# Mutating a nanobody against a DUF3757 domain-containing protein

The surface this nanobody covers is a stretch of β-strands and neighboring loops on a DUF3757 domain-containing protein from the Pseudomonas fluorescens group. Basic and acidic side chains lie close together there, among tyrosines and a few aliphatic residues.

Target sequence: MITANTAKAFPGVSILKFYSLTAIGLLALMSNSYAAQWTCPPVENLQKNAGDGSSYSAMAVGGNWEGEGSTAEASLVEKLKFERAAIKTGKDSETKETIYYVSCDYGGTDMNDYLRMSRRFTALPKAVGTHWQENLCSASSVEDCGFEP

Starting nanobody: QVQLVETGGGLVQAGGSLRLSCAASGRTSRIRVMAWFRQAPGTEREFVALITRDGSTTYADSVKGRFVISRDNDKNMAYLQMNSLKSEDTAIYYCGADLFYSEGRLTYPDWFDYWGQGTQVTVSS

Computed backbone of the complex, before any changes:
Amino acid sequence: MITANTAKAFPGVSILKFYSLTAIGLLALMSNSYAAQWTCPPVENLQKNAGDGSSYSAMAVGGNWEGEGSTAEASLVEKLKFERAAIKTGKDSETKETIYYVSCDYGGTDMNDYLRMSRRFTALPKAVGTHWQENLCSASSVEDCGFEP
Amino acid sequence: QVQLVETGGGLVQAGGSLRLSCAASGRTSRIRVMAWFRQAPGTEREFVALITRDGSTTYADSVKGRFVISRDNDKNMAYLQMNSLKSEDTAIYYCGADLFYSEGRLTYPDWFDYWGQGTQVTVSS
Repeated sequence: MITANTAKAFPGVSILKFYSLTAIGLLALMSNSYAAQWTCPPVENLQKNAGDGSSYSAMAVGGNWEGEGSTAEASLVEKLKFERAAIKTGKDSETKETIYYVSCDYGGTDMNDYLRMSRRFTALPKAVGTHWQENLCSASSVEDCGFEP
Repeated sequence: QVQLVETGGGLVQAGGSLRLSCAASGRTSRIRVMAWFRQAPGTEREFVALITRDGSTTYADSVKGRFVISRDNDKNMAYLQMNSLKSEDTAIYYCGADLFYSEGRLTYPDWFDYWGQGTQVTVSS
């Protein structure tokens, strides 16, 4: 709160006028809505994992994305742009339990440059916005392929 | 995006042959993998065969030596020649396609973003 408030009491004014000034000070706390829309990681957040493989990761709010690229070269990411998201149901290869996840596709002008990222969720995510058709979303910006976990 | 349509299913006697076709349309230039999966009632969709854009093929053990997958990239077609058919080959056969290759994930159906409606193959004894 504004502690350097130089507000002065004026003789003859009601207490309600002073409380009105206090209420105006609280307007600074009416922050934005908590829009919890999730997206695929922006391409600049993708990093190749250490080692000889072609695996990639991205840190994001609420957890990590993991993926596989067409090459093991870290420069691959510099050639890519986001292209598509998909909301999927599958099975874990080891446990055979049902899994829910989002996959995110990145491609370049060269057909040989591509990367798919994925992240699991405890329930099937819900598509948000008008670019989704049957849990596939094709767009050039990750914000157009939002979802709710 | 990409649409897939399977044709060529039907009823065939055991020991017979059948050829399935899958036509891709839409934005097909980036399709790297086309695959066939199948599903019998009460079972999970299982991998049958795949072919990459450069012609490399992979087959499920249960169909090796009997089934042949091929593709025509110019026509955006994939084909499954099924020979020496057995009653256990009875299923709905689905064509799948994907824009991305993966060394270890292509036998899992959830990797594939695009699917056809399926075509019934019934093998009678």

Numbering runs sequentially along each chain, without an antibody scheme. All structures and binding effects described here are computed predictions, not experimental results.

In the starting model, CDR3 lies against target R84, K88 and R116, while CDR1 and CDR2 meet the loop carrying target M111. Each mutant is built on, and compared with, the best design so far, called the working design. Its mutations carry forward only if it comes out ahead.

## R53G + D113P

R53G + D113P is predicted to weaken binding greatly. In the working design, R53 of CDR2 rests against target M111, and D113 of CDR3 forms salt bridges with target R84, K88 and R116. The mutant cannot be placed reliably, so its contacts are unknown. Glycine removes a side chain, while proline removes a charge and restricts the backbone; either could be responsible.

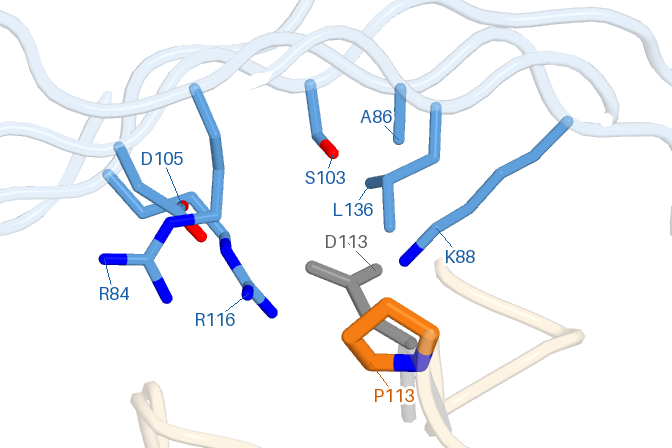
D113P near target R84, K88, R116 and L136, with the old side chain gray, the new one orange and target residues blue. These views use one predicted model apiece and draw its polar contacts as dashes; the text goes by what most predictions agree on, which may be fewer bonds.

## G104N + F112Y

The calculation favors G104N + F112Y, which becomes the working design. Neither CDR3 position touches the target consistently before or after, so contacts do not explain the gain. Replacing a flexible glycine or adding a hydroxyl might influence the loop's shape.

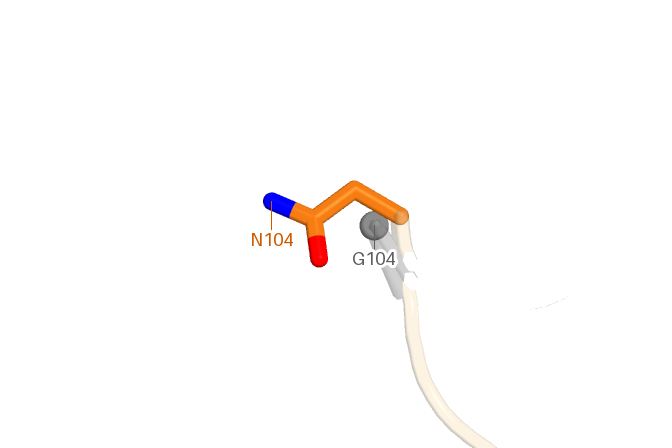
G104N, with no target residue close enough to be drawn.

## S29I + Y101N

S29I + Y101N is computed to be highly unfavorable. Beforehand, S29 of CDR1 only grazes target M111, and Y101 of CDR3 only grazes target Y114. The mutant yields no dependable complex. Such light contacts hardly account for the loss, though the binder's aromatic ring may help support CDR3.

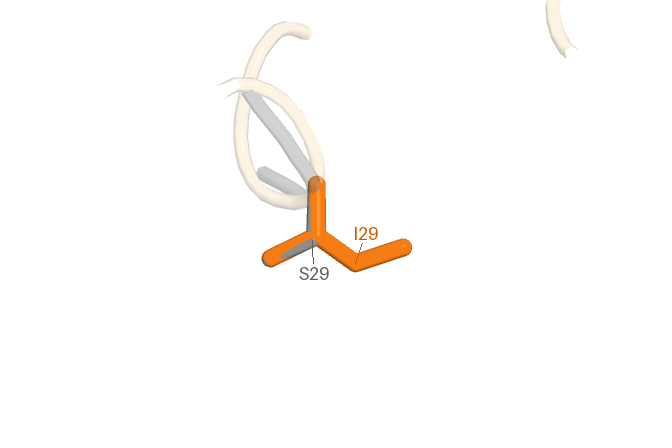
S29I overlaid on the earlier pose, with no target residue close enough to be drawn.

## D110Y + D113I

By the score, D110Y + D113I, both in CDR3, is far inferior. The new tyrosine keeps a backbone hydrogen bond to target K88 and still lies against target Y101, but loses the hydrogen bonds to that residue and the contact with target G90. Isoleucine trades the salt bridges of D113 and its contact with target L136 for packing against target R84 and K88.

Elsewhere, binder R105 gains a salt bridge to target E68, and framework E44 loses its bridge to target K91. The loss of polar partners on this charged surface is a plausible cause.

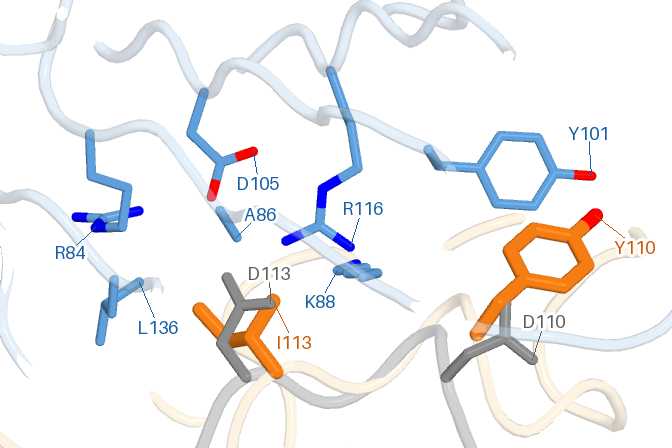
D110Y and D113I with target R84, K88, Y101 and R116.

## F100E + Y114E

F100E + Y114E is predicted to impair binding severely. F100 of CDR3 nestles against target D105, Y114, L115 and R116, while the binder's own Y114 leans on target L136. No trustworthy arrangement emerges with the glutamates. Both remove aromatic surface, and one would probably bring negative charge close to target D105.

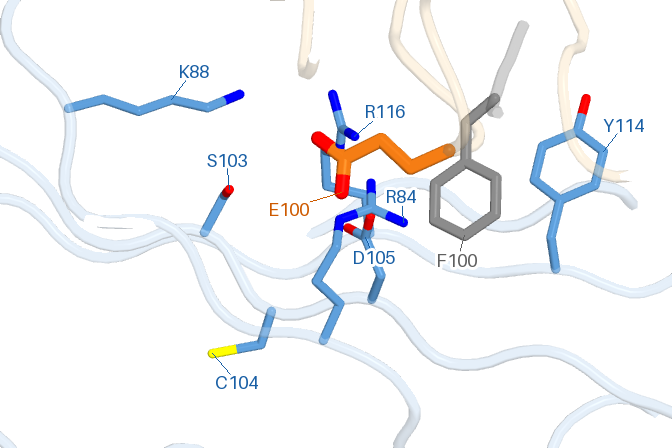
F100E overlaid on the earlier pose, near target D105, Y114 and R116.

## R53L + W111E

R53L + W111E is disfavored by the calculation. CDR2 position 53 only brushes target M111 with either side chain. In CDR3, W111 packs against target R116 and makes backbone hydrogen bonds to target K88 and R116. Glutamate replaces these with a salt bridge to R116, and binder F100 loses contact with target D105. The new charge pair apparently does not repay what is lost.

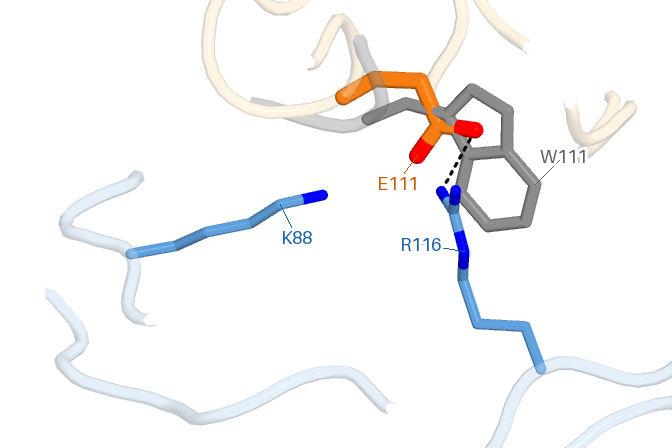
W111E beside target K88 and R116.

## R32N + L99E

R32N + L99E is predicted to strengthen binding, and both mutations are kept. In CDR1, asparagine gives up the arginine's hydrogen bond to the target M111 backbone and its contact with target Y114. In CDR3, L99 lies against target R84, whereas E99 forms a salt bridge with it, despite the nearby negative charge of target E83.

Binder R30 exchanges its bridge to target E83 for packing against target M111, and binder F100 loses touch with target L115. Pairing with R84 may drive the gain, but neither mutation is tested alone.

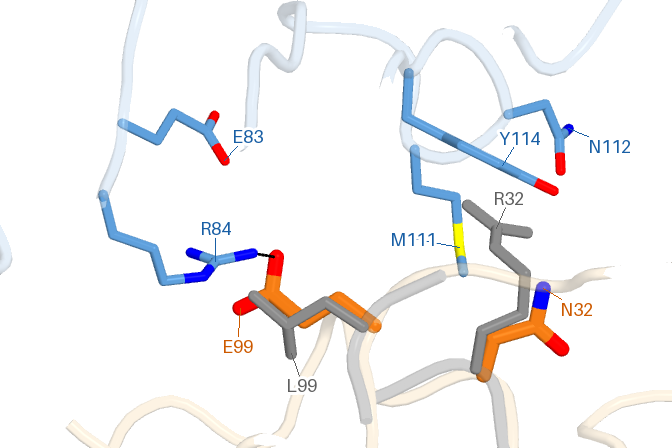
R32N and L99E with target E83, R84, M111 and Y114.

## F100N + R105L

The calculation strongly disfavors F100N + R105L. Of these CDR3 residues, F100 sits against target D105, Y114 and R116, while R105 has no lasting partner. The mutant's position on the target is uncertain. A small amide cannot cover the area a phenyl ring does, making F100N the likelier cause.

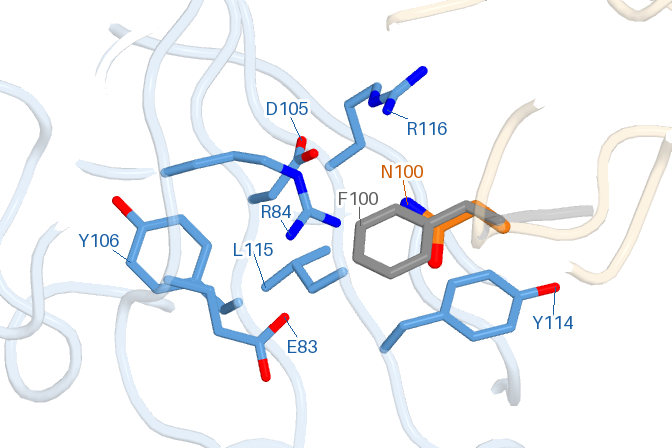
F100N overlaid on the earlier pose, near target D105, Y114 and R116.

## R30F + R53I

R30F + R53I is predicted to weaken binding sharply. Both arginines, in CDR1 and CDR2, touch target M111, and R30 also hydrogen-bonds to the backbone of target G108. Hydrophobic side chains might seem suited to a methionine, but these give no reliable complex. The exposed target loop may need partners that combine packing with a polar tip.

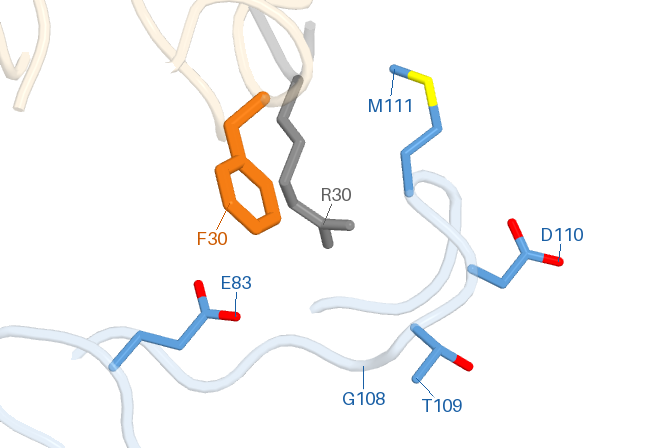
R30F overlaid on the earlier pose, near target E83, G108 and M111.

## R105H + D110Y

R105H + D110Y, both in CDR3, is computed to be very unfavorable. Histidine gains a hydrogen bond to target E68 where arginine has no steady contact. Tyrosine preserves the backbone hydrogen bonds to target K88 and Y101, but loses the aspartate's side-chain bond to that tyrosine and its contact with target G90. Binder R30 also shifts from target M111 to E83. Both mutants containing D110Y fare poorly, suggesting that the compact aspartate fits better.

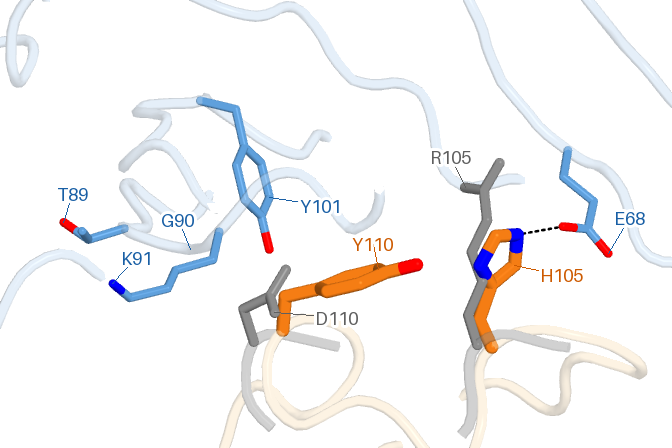
R105H and D110Y with target E68, G90 and Y101.

## R30Y + E99G

R30Y + E99G is far inferior by the score. In CDR1, tyrosine packs against and hydrogen-bonds to target E83, replacing the arginine's contacts with target G108 and M111. In CDR3, glycine loses the salt bridge to target R84 and merely skims target R116. The new E83 contacts seem too little to offset both losses.

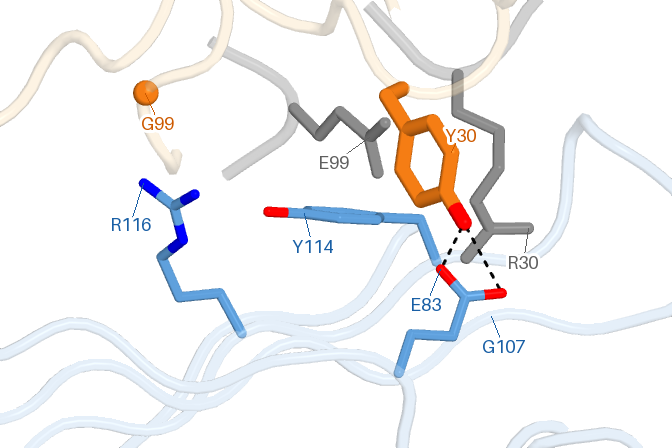
R30Y and E99G near target E83, Y114 and R116, with the old binder overlaid on the new pose.

## F100R + R105H

F100R + R105H is predicted to impair binding greatly. CDR3 residue R105 has no stable contact to lose, whereas F100 covers target D105, Y114 and R116. Arginine could in principle pair with D105, but would also approach the positive R116. With no credible placement for the mutant, that conflict remains an inference.

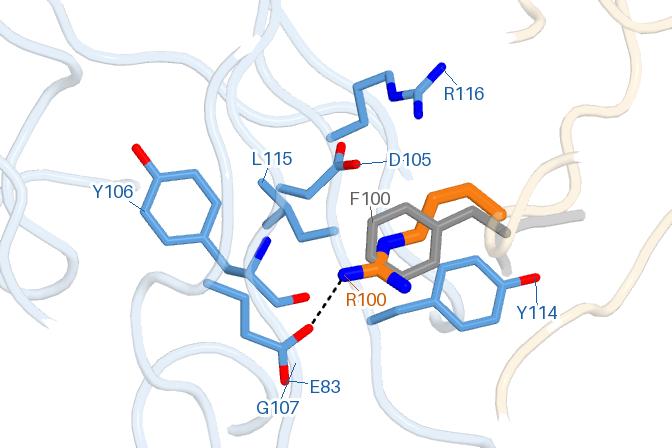
F100R among target D105, Y114, L115 and R116.

## D98Q + Y108R

D98Q + Y108R is heavily disfavored by the calculation. In CDR3, D98 forms a salt bridge with target R116, and Y108 lightly touches target S93. The mutant's contacts cannot be assigned. Removing an acid and adding a base makes the loop more positive, which probably suits these basic strands poorly.

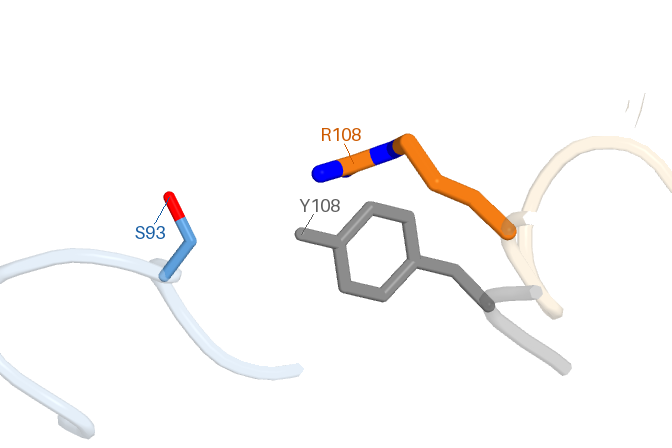
Y108R beside target S93.

## R27G + Y101W

R27G + Y101W is computed to be strongly unfavorable. R27 of CDR1 lies near the like-charged target R84, and Y101 of CDR3 now makes a backbone hydrogen bond to target Y114. Removing a repulsion might be expected to help, yet no convincing complex results. Tryptophan's bulk or glycine's flexibility may disturb the loops.

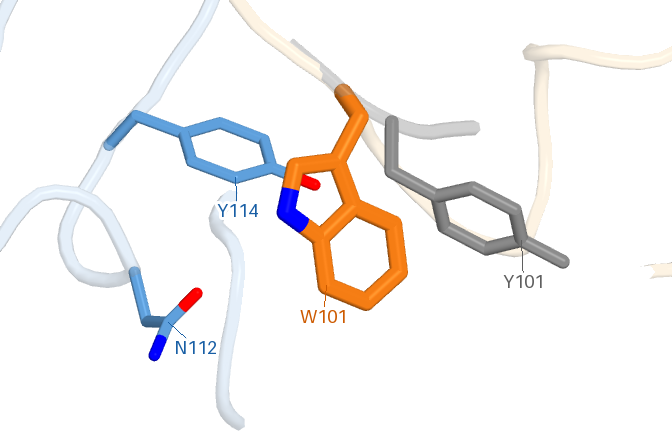
Y101W near target N112 and Y114.

## Y101K + Y108R

Y101K + Y108R is predicted to weaken binding substantially. The first CDR3 tyrosine makes a backbone hydrogen bond to target Y114, and the second just reaches target S93. How the mutant would sit is unresolved. Lost ring packing and added positive charge are both possible causes.

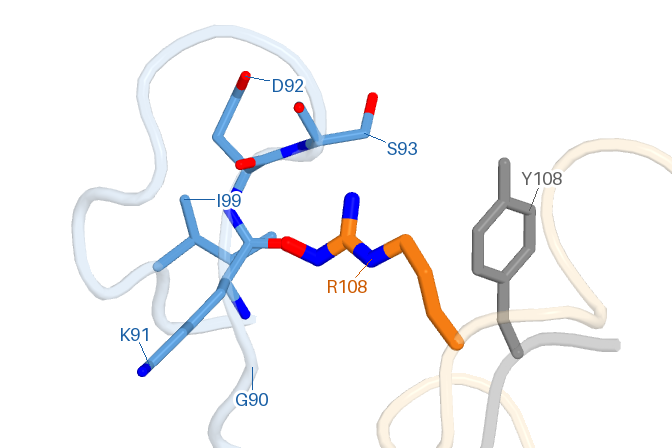
Y108R near target K91, D92 and S93.

## F100M + D113E

The score marks F100M + D113E as far inferior, although both CDR3 mutations are conservative. Methionine still touches target D105, Y114 and R116. Glutamate keeps the bridges to target R84, K88 and R116 and adds a hydrogen bond to target S103, while binder S102 and E103 gain hydrogen bonds to target E68.

However, binder positions 113 and 114 both lose contact with target L136, binder D110 stops packing against target Y101, and binder R30 moves from target M111 to E83. The altered shapes may cost more in fit than the added polar contacts return.

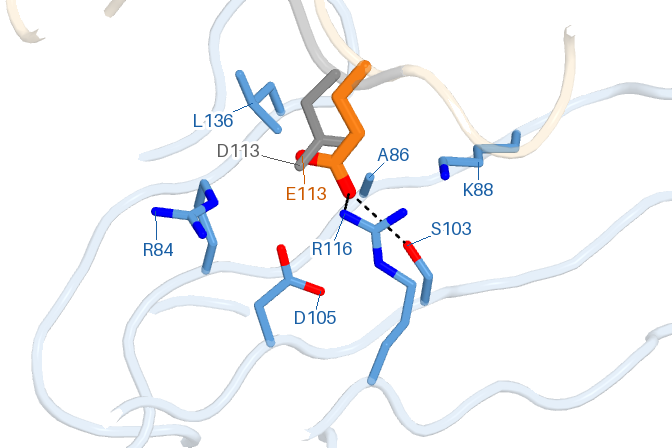
D113E with target R84, K88, S103, R116 and L136.

## S29D + D113N

S29D + D113N is predicted to improve binding and is carried forward. CDR1 position 29 loses its faint contact with target M111. In CDR3, asparagine gives up the aspartate's salt bridges, but hydrogen-bonds to target K88, stays against target L136 and removes a negative charge near target D105.

Binder E99 now also packs against target R84, with D105 replacing E83 as its nearby target acid, and binder S102 hydrogen-bonds to target E68. Size and polarity may matter more than charge at position 113, although S29D could also contribute.

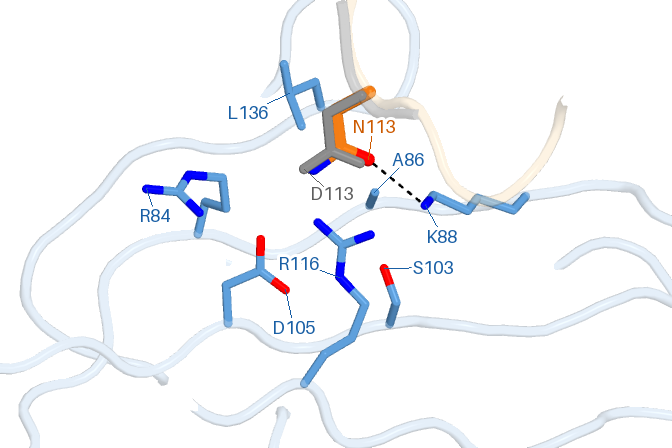
D113N with target K88, D105, R116 and L136.

## The final design

The best design overall carries S29D + R32N + L99E + G104N + F112Y + D113N. It is predicted to bind far better than the starting nanobody, and its interface is modelled with confidence.

Final sequence: QVQLVETGGGLVQAGGSLRLSCAASGRTDRINVMAWFRQAPGTEREFVALITRDGSTTYADSVKGRFVISRDNDKNMAYLQMNSLKSEDTAIYYCGADEFYSENRLTYPDWYNYWGQGTQVTVSS

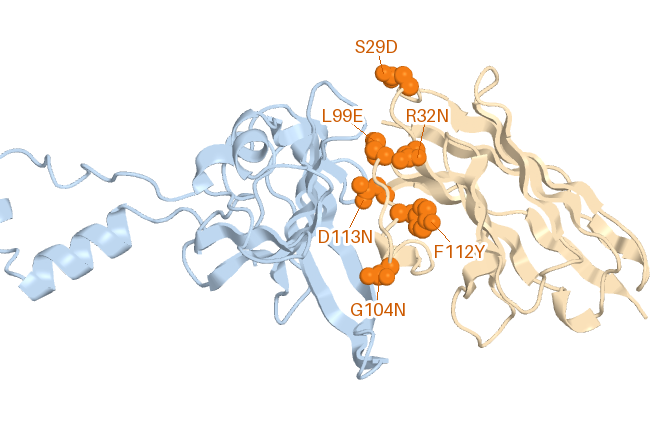
The whole final complex, with the target pale blue, the binder pale orange and side chains that differ from the start as orange spheres.

## What this target wants from a binder

Because the mutations come in pairs, preferences at single positions are inferences. The predictions favor an interface carried by CDR3, with acids at binder positions 98 and 99 facing target R116 and R84. They favor phenylalanine at 100 and tryptophan at 111, both against target R116, and aspartate at 110 for hydrogen bonding to target Y101. Position 113 appears to need a short polar side chain that reaches target K88 while it and binder Y114 stay against target L136.

Around this core, the predictions favor keeping binder R30 and R53 by the target M111 loop, along with the tyrosines at binder positions 101 and 108. They disfavor mutants that replace the contacting aromatic residues, add positive charge to CDR3, put tyrosine at 110, or place proline, isoleucine or glutamate at 113. An extra salt bridge or hydrogen bond is not enough to expect stronger binding when the surrounding fit suffers.